Target, the transcriptional regulator MraZ from Cereibacter sphaeroides (possibly a single domain): MAEAFRGEYNQKVDAKARVSIPAPFRRVIEAGDPKFSGGRSSFVLVYGGDRSYVECYTISEMERIEERIRSLPMGTPKRRYLERNMITLALNMELDEDGRIVLPPKGREKLGISPDELKGGTEATFAGTLNKFQIWKADIYAAELAAEEEVLLPPGADMLSLLEETGL

Starting design, an 81-residue minibinder: SLMKDYPIERLVKIGSILVRMAREEIARGGKPSEVRSMLRSAESFLREAERKLEESGEEDEELRDAIRRAFDLIREVRALL

Predicted structure:
């Protein structure tokens, strides 16, 4: 597959919550938008689930996910969970002529970007994961990666040693 | 809350890492606004850890001490701004 979301990119979020979609990601978004006719492309931003990031899907990929959800038995807990977290808690996003979006209020809340931080400017990390990409507050993304590298602490390890290892 | 799936220990770990990152950013001569953002993020994780620990009703003095020390460190780093 030639078109996939690959890599990670830091992008500045301005006081109006505008952020540029990385150029490589814009091309994947365009390829996955059946109604793209030049100018503006669309994708789906999902702010459901319990993690500190939003997941973003091309229109085509979201359509495939929706079809799979429709194949689940109606009224079951699994189907209701997916409908709520993937469909209800989602927004259709459109890139402007400059390849930017405005991070919606629900997206900013999910990322942990406060109004004060927005006013002073902040950074978002875009992380590609093949058929989708994630948007994170950049500092939280970096901290999550660091925590994964530190997962090798033995079970029952003294949590206080983490503070000593981080130094002051 | 944005972090409701996190175990308490992970919330403390993420918060502690964010404080370290904020201190490192000061050492690099980074913008005060970026340092403040990292400290606010750290506080958010640590306050959620406090909330979960209180809701659990567990008497875990080690975790309470770790959270307290992390907040103390946040105050110390903020004072360097």
């Amino acid at each position: 597959m030639a078109e996939a979301f690959r890599g990670e990119y830091n992008q500045k979020v301005d006081a109006k919550a505008r952020v540029s979609i990385p150029a490589p990601f814009r091309r994947v978004i365009e390829a996955g938008d059946p109604k793209f006719s030049g100018g503006r492309s669309s994708f789906v931003l999902v702010y459901g689930g319990d993690r500190s990031y939003v997941e973003c899907y091309t229109i085509s990929e979201m359509e495939r996910i929706e079809e799979r959800i429709r194949s689940l038995p109606m009224g079951t807990p699994k189907r209701r969970y997916l409908e709520r977290n993937m469909i209800t808690l989602a927004l259709n996003m459109e890139l402007d002529e400059d390849g930017r979006i405005v991070l919606p209020p629900k997206g900013r809340e999910k990322l942990g970007i406060s109004p004060d931080e927005l006013k002073g400017g902040t950074e978002a990390t875009f992380a590609g994961t093949l058929n989708k990409f994630q948007i994170w507050k950049a500092d939280i993304y970096a901290a999550e990666l660091a925590a994964e590298e530190e997962v090798l602490l033995p079970p029952g390890a003294d949590m206080l040693s983490l503070l000593e290892e981080t130094g002051l | 809350s944005l972090m409701k799936d996190y175990p308490i220990e992970r919330l403390v770990k993420i918060g502690s890492i964010l404080v370290r990152m904020a201190r490192e950013e000061i050492a690099r001569g980074g913008k005060p606004s970026e340092v403040r953002s990292m400290l606010r993020s750290a506080e958010s994780f640590l306050r959620e850890a406090e909330r979960k620990l209180e809701e659990s009703g567990e008497e875990d003095e080690e975790l309470r001490d770790a959270i307290r020390r992390a907040f103390d460190l946040i105050r110390e780093v903020r004072a360097l701004l």

The site on MraZ is largely acidic. The binder's first helix lies along the target's helical stretch from D139 to E150, and its second helix faces target residues E117, K137, D139 and I140. Its N-terminal loop reaches the target's D50 loop and the region around K110. All structures and binding effects here are computed predictions, not measurements, and may be mistaken.

Each trial edits the current lead, initially the starting design, and is compared with it. Edits always name binder positions.

Trial 1 is M38E, in helix 2, where the methionine rests against target D139. Predicted affinity is essentially unchanged, and the edit is not kept. Glutamate still touches D139, while binder K13 shifts from target E150 to E149 and binder R20 loses its salt bridge to E150. An acid beside an acid might be expected to hurt, but a flexible side chain of similar size seems to be tolerated.

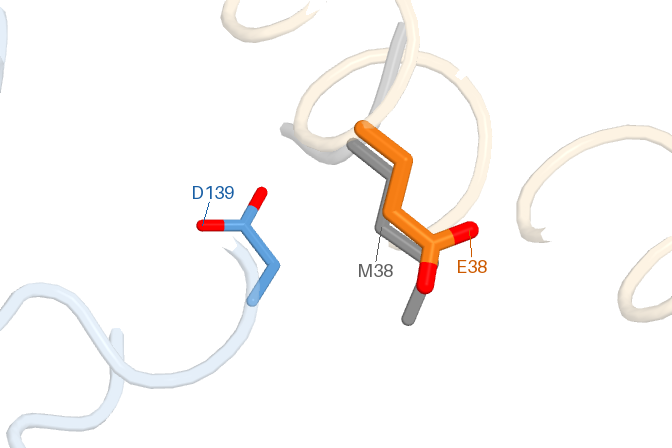
M38E beside target D139, with the old side chain in gray, the new one in orange and target residues in blue. Here and below, any dashes link polar atoms that lie close in one sampled model; the discussion ignores those that don't recur across predictions.

Trial 2, F45L, replaces a helix 2 ring that contacts target I140. The variant matches the current lead in silico and is set aside. Leucine only grazes I140, but binder L2 now reaches that residue, which may make up for the missing ring.

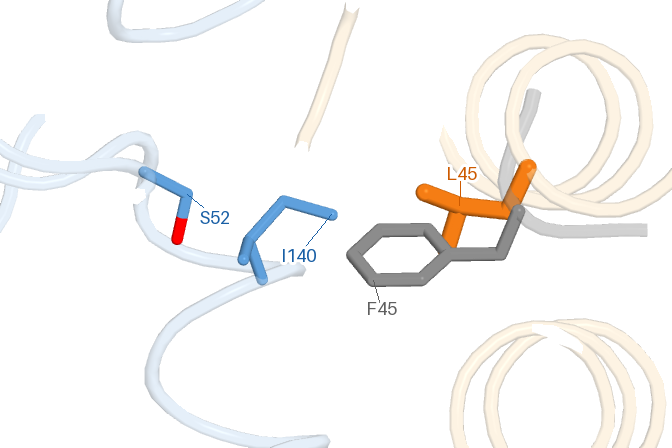
F45L with target S52 and I140.

Trial 3 combines S16L+L73M, in helices 1 and 3, where neither residue has a lasting contact with the target. Predicted affinity holds level, so the current lead stays. The new side chains make no lasting contact either, which probably explains the indifference. Binder K13 and R20 lose contacts with target E150 at no evident cost.

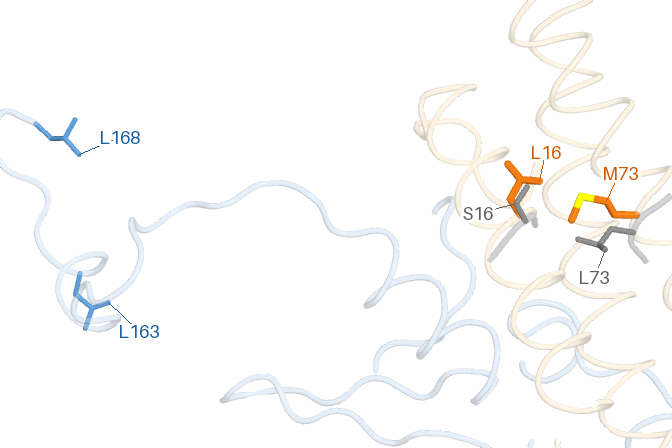
S16L+L73M with target L163 and L168.

Trial 4 is I17A. This helix 1 isoleucine lies across target A143, A146 and A147. Predicted affinity falls, and isoleucine stays. Alanine reaches only A143, and neighboring binder K13 loses touch with target A147 and E150. The target's alanines offer a low, nonpolar surface, so the binder probably has to supply the bulk that fills the gap between the helices.

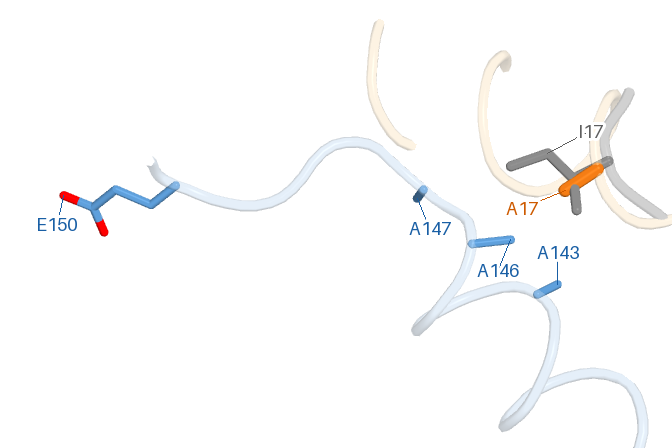
I17A with target A143, A146, A147 and E150.

In trial 5, L18K changes the next residue along, which sits against target D139 and A143. The variant underperforms badly in silico and is dropped. The prediction finds no reliable bound arrangement, so there are no new contacts to read. Although D139 might seem a natural partner for lysine, the likely problem is burying a charge where leucine provides a nonpolar fit.

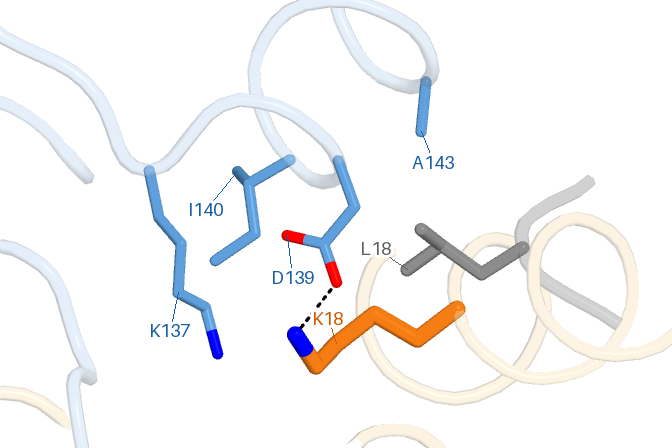
L18K with target K137, D139, I140 and A143.

Trial 6 is D5N+S44R. Binder D5, in the N-terminal loop, touches the like-charged target D50, while binder S44 in helix 2 has no regular partner. Predicted affinity rises, and this variant becomes the current lead. N5 forms side-chain and backbone hydrogen bonds with D50. R44 hydrogen-bonds to the backbone of target K110 and lies against G112, and binder Y6 gains contact with target R51. Relieving a repulsion and reaching unused backbone are both plausible gains, but their shares cannot be separated.

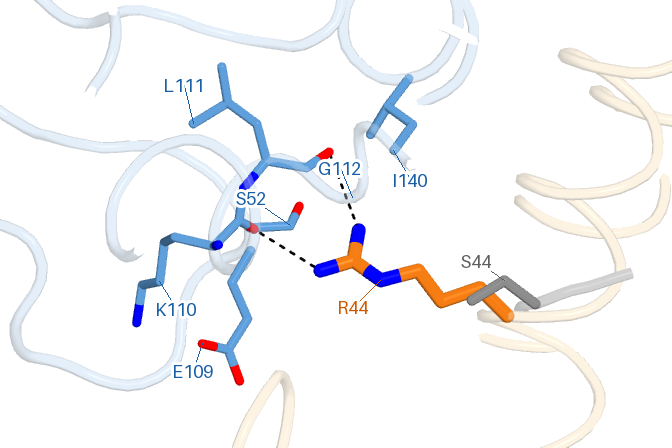
S44R with target S52, E109, K110, L111, G112 and I140.

Trial 7, S37L, changes a helix 2 serine that hydrogen-bonds to target E117 and K137. The variant underperforms the current lead in silico, so serine remains. Leucine touches target E117 and T122 but cannot make the hydroxyl's bonds, and the binder's N-terminal loop loses backbone bonds to target D50. A small polar group seems to suit this spot between charges better than added hydrophobic surface.

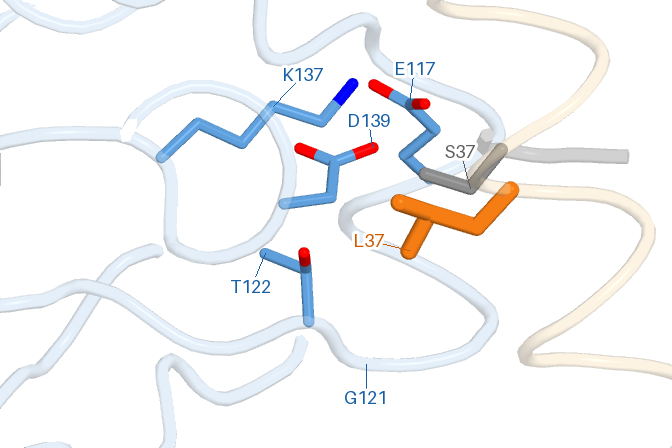
S37L with target E117, G121, T122, K137 and D139.

Trial 8 returns to the methionine against target D139 with M38F. Predicted affinity falls sharply, and the edit is discarded. The ring still meets D139, but binder M21 loses that contact and binder S37 no longer rests against target E117. Since glutamate is tolerated here, the likely trouble is a broad, rigid side chain crowding its neighbors.

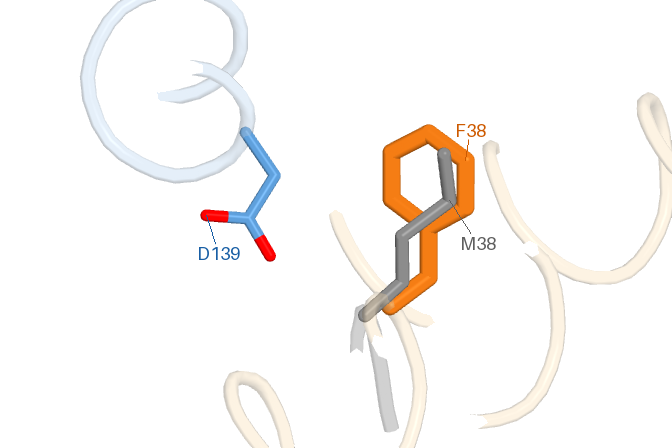
M38F beside target D139.

Trial 9 is R40Y, at a helix 2 arginine that forms a salt bridge with target E117. There is no appreciable change in predicted affinity, and the current lead stands. Tyrosine lies against target S114 instead. Either the salt bridge is worth little or the new contact compensates for it.

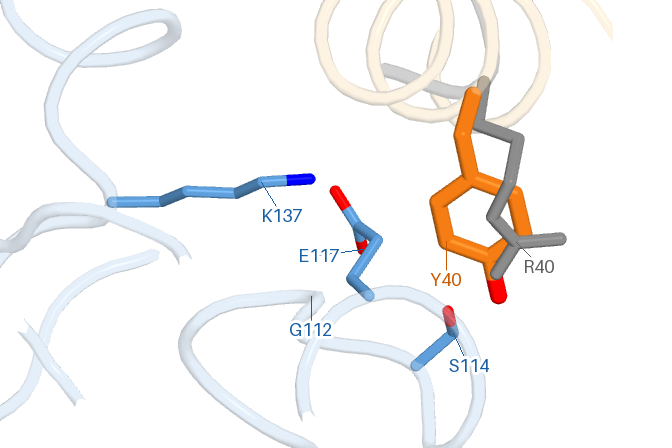
R40Y with target G112, S114, E117 and K137.

Trial 10 pairs M21Y+S37R. Binder M21 in helix 1 contacts target D139 and A143, and binder S37 hydrogen-bonds to target E117 and K137. In silico, the pair underperforms by a wide margin and is not kept. No dependable binding mode emerges. Both replacements are bulkier, and arginine would bring a positive charge near K137, so either could disrupt the fit.

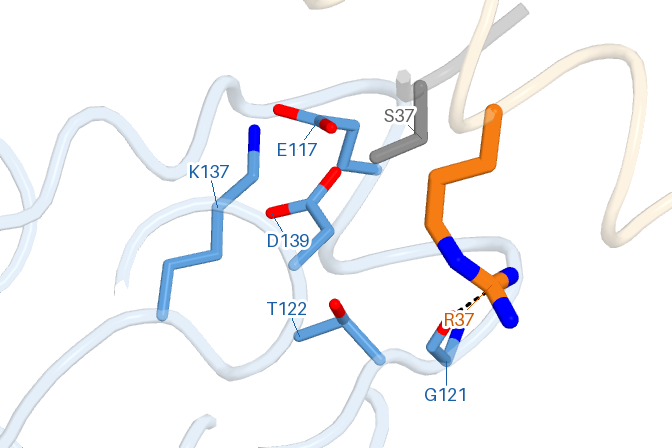
S37R with target E117, G121, T122, K137 and D139.

Trial 11, I17A+M38Y, alters the isoleucine spanning target A143, A146 and A147 and the methionine against target D139. Predicted affinity drops steeply, leaving the current lead in place. A17 retains only A143, Y38 still touches D139, and binder R44 ends up near the like-charged target K137. I17A is unfavorable by itself, and tyrosine probably adds the crowding suspected for phenylalanine at position 38.

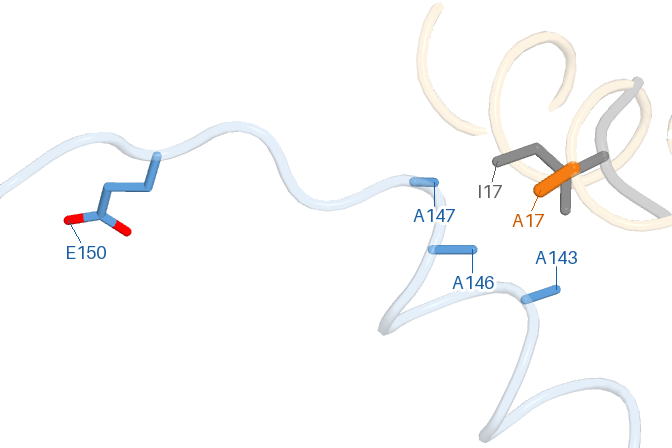
I17A with target A143, A146, A147 and E150.

Trial 12 is Y6F+R40V. Binder Y6, in the N-terminal loop, contacts target R51 and E144 and hydrogen-bonds to the latter, while binder R40 pairs with target E117. Predicted affinity falls, and neither edit is kept. F6 only brushes target S52 and E144, V40 hardly reaches E117, and hydrogen bonds from the loop to target D50 are lost. The tolerance for R40Y points toward the missing Y6 hydroxyl, though valine may also be too short to compensate as tyrosine might.

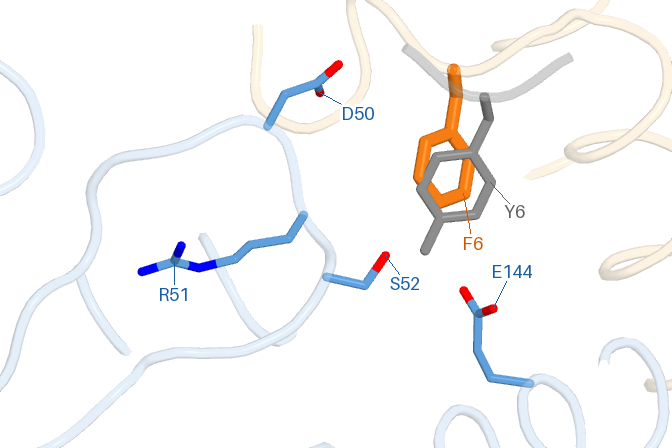
Y6F with target D50, R51, S52 and E144.

Trial 13 makes K13N+L18H in helix 1. Binder K13 touches target A147 and forms a salt bridge with E150, and binder L18 sits against target D139 and A143. The variant underperforms heavily in silico and is dropped. Its placement on the target is too uncertain to assign contacts. The result echoes L18K and suggests that position 18 dislikes polar side chains, although K13N may contribute.

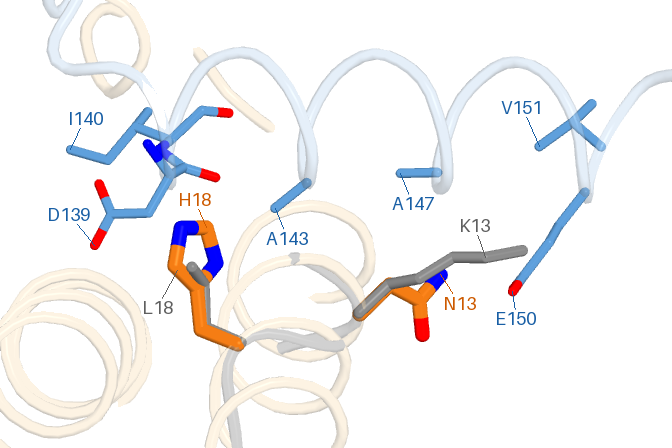
K13N+L18H laid onto the earlier design's pose, with target D139, I140, A143, A147, E150 and V151.

Trial 14 is M3F, in the N-terminal loop, where the methionine's contact is a backbone-to-backbone hydrogen bond with target D50. Predicted affinity rises strongly, making this the current lead. F3 keeps that bond and lays its ring against target S52, while binder R44 gains a hydrogen bond to the backbone of target E109. The ring probably adds contact surface and steadies the loop, although these modest changes may not explain the whole gain.

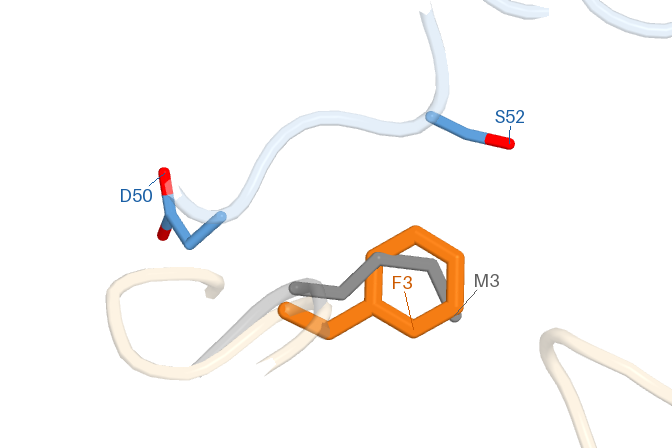
M3F with target D50 and S52.

Trial 15 combines L2Y+I14N. In the current lead, binder L2 touches target S52, and binder I14 in helix 1 rests against target E144. A large fall in predicted affinity follows, and both edits are rejected. Y2 contacts target K110 instead, and N14 hydrogen-bonds to E144, but binder F3 loses its backbone bond to target D50 and binder Y6 leaves target R51. A displaced loop, lost nonpolar packing at position 14, or both could outweigh the new bond.

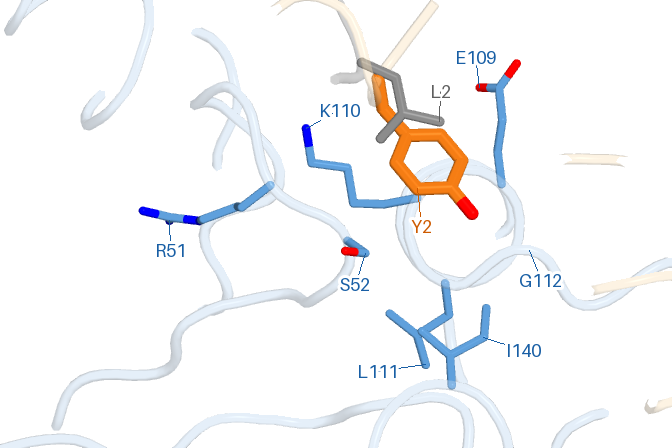
L2Y with target R51, S52, E109, K110, L111, G112 and I140.

Trial 16, F3N+M38R, replaces the phenylalanine that engages target D50 and S52 and the methionine against target D139. This variant substantially underperforms in silico, so the current lead is retained. N3 touches target D50 and R51 without the backbone bond or the S52 contact. R38 makes only a glancing contact with D139 and no salt bridge. Losing the ring probably costs something, and arginine may be too large for position 38, but neither effect is isolated.

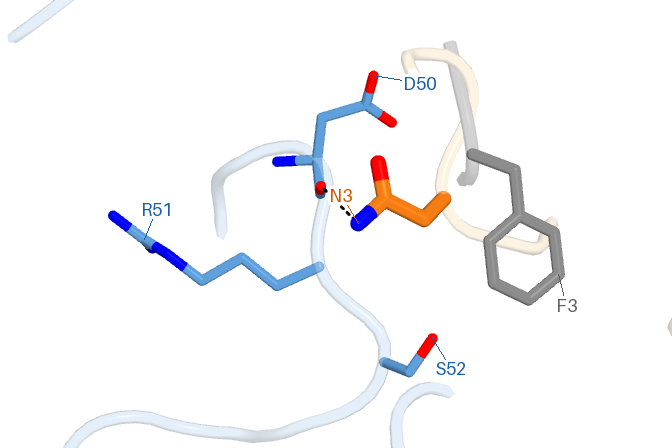
F3N with target D50, R51 and S52.

Trial 17 is R40K+R44N, in helix 2. Binder R40 forms a salt bridge with target E117, while binder R44 hydrogen-bonds to target S52 and the backbone of E109 and K110, and lies against G112. Predicted affinity falls a long way, and the arginines stay. K40 just skims target S114 and E117, N44 has no lasting contact, and binder F3 loses its hold on target D50 and S52. Because position 40 tolerates tyrosine, the loss of R44's reach and hydrogen bonding is the likelier cause, though the edits are not tested separately.

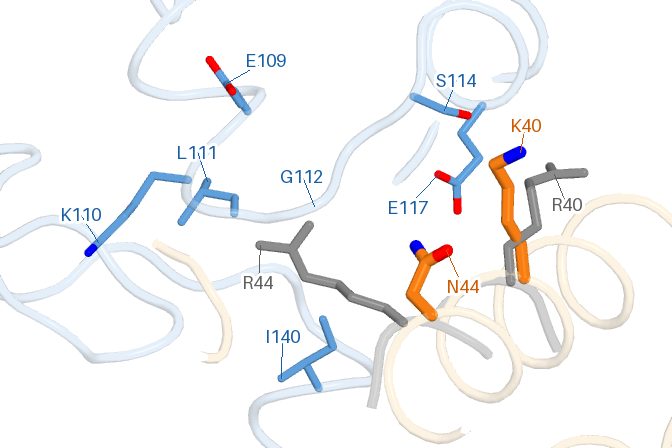
R40K+R44N with target E109, K110, L111, G112, S114, E117 and I140.

The best design overall comes from trial 14 and carries M3F+D5N+S44R. Its interface is confidently modelled, and its predicted affinity is far above that of the starting design.

Final design: SLFKNYPIERLVKIGSILVRMAREEIARGGKPSEVRSMLRSAERFLREAERKLEESGEEDEELRDAIRRAFDLIREVRALL

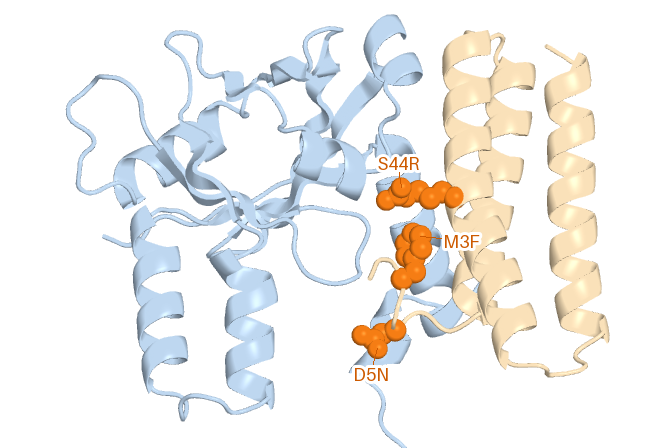
The whole final complex, with the target in pale blue, the binder in pale orange and the side chains that differ from the start as orange spheres.

Against this target, the predictions favor nonpolar side chains from helix 1 over the target's alanine-rich surface, especially isoleucine at binder position 17 and leucine at 18. I14 and M21 also line this face, though they are changed only alongside other edits. In the N-terminal loop, the predictions favor an aromatic ring at position 3 against target S52, with the backbone bond to D50 intact. The best design also has a neutral hydrogen-bonding residue at position 5 beside D50 and a tyrosine at 6 whose hydroxyl reaches target E144.

On helix 2, the favored residues are a small hydrogen-bonding serine at 37, a slim, flexible side chain at 38 and, on the evidence of paired edits, an arginine at 44 that reaches the backbone of target E109 and K110. Positions 16, 40, 45 and 73 each tolerate a substitution, and the salt bridge from binder R20 to target E150 appears dispensable. The changes to avoid are shrinking position 17, putting charged or polar groups at 18, and adding bulk at 37 or 38. Although the site is acidic, the predictions give no general reward for positive charge, and favor side chains whose size and hydrogen bonding fit their particular spot.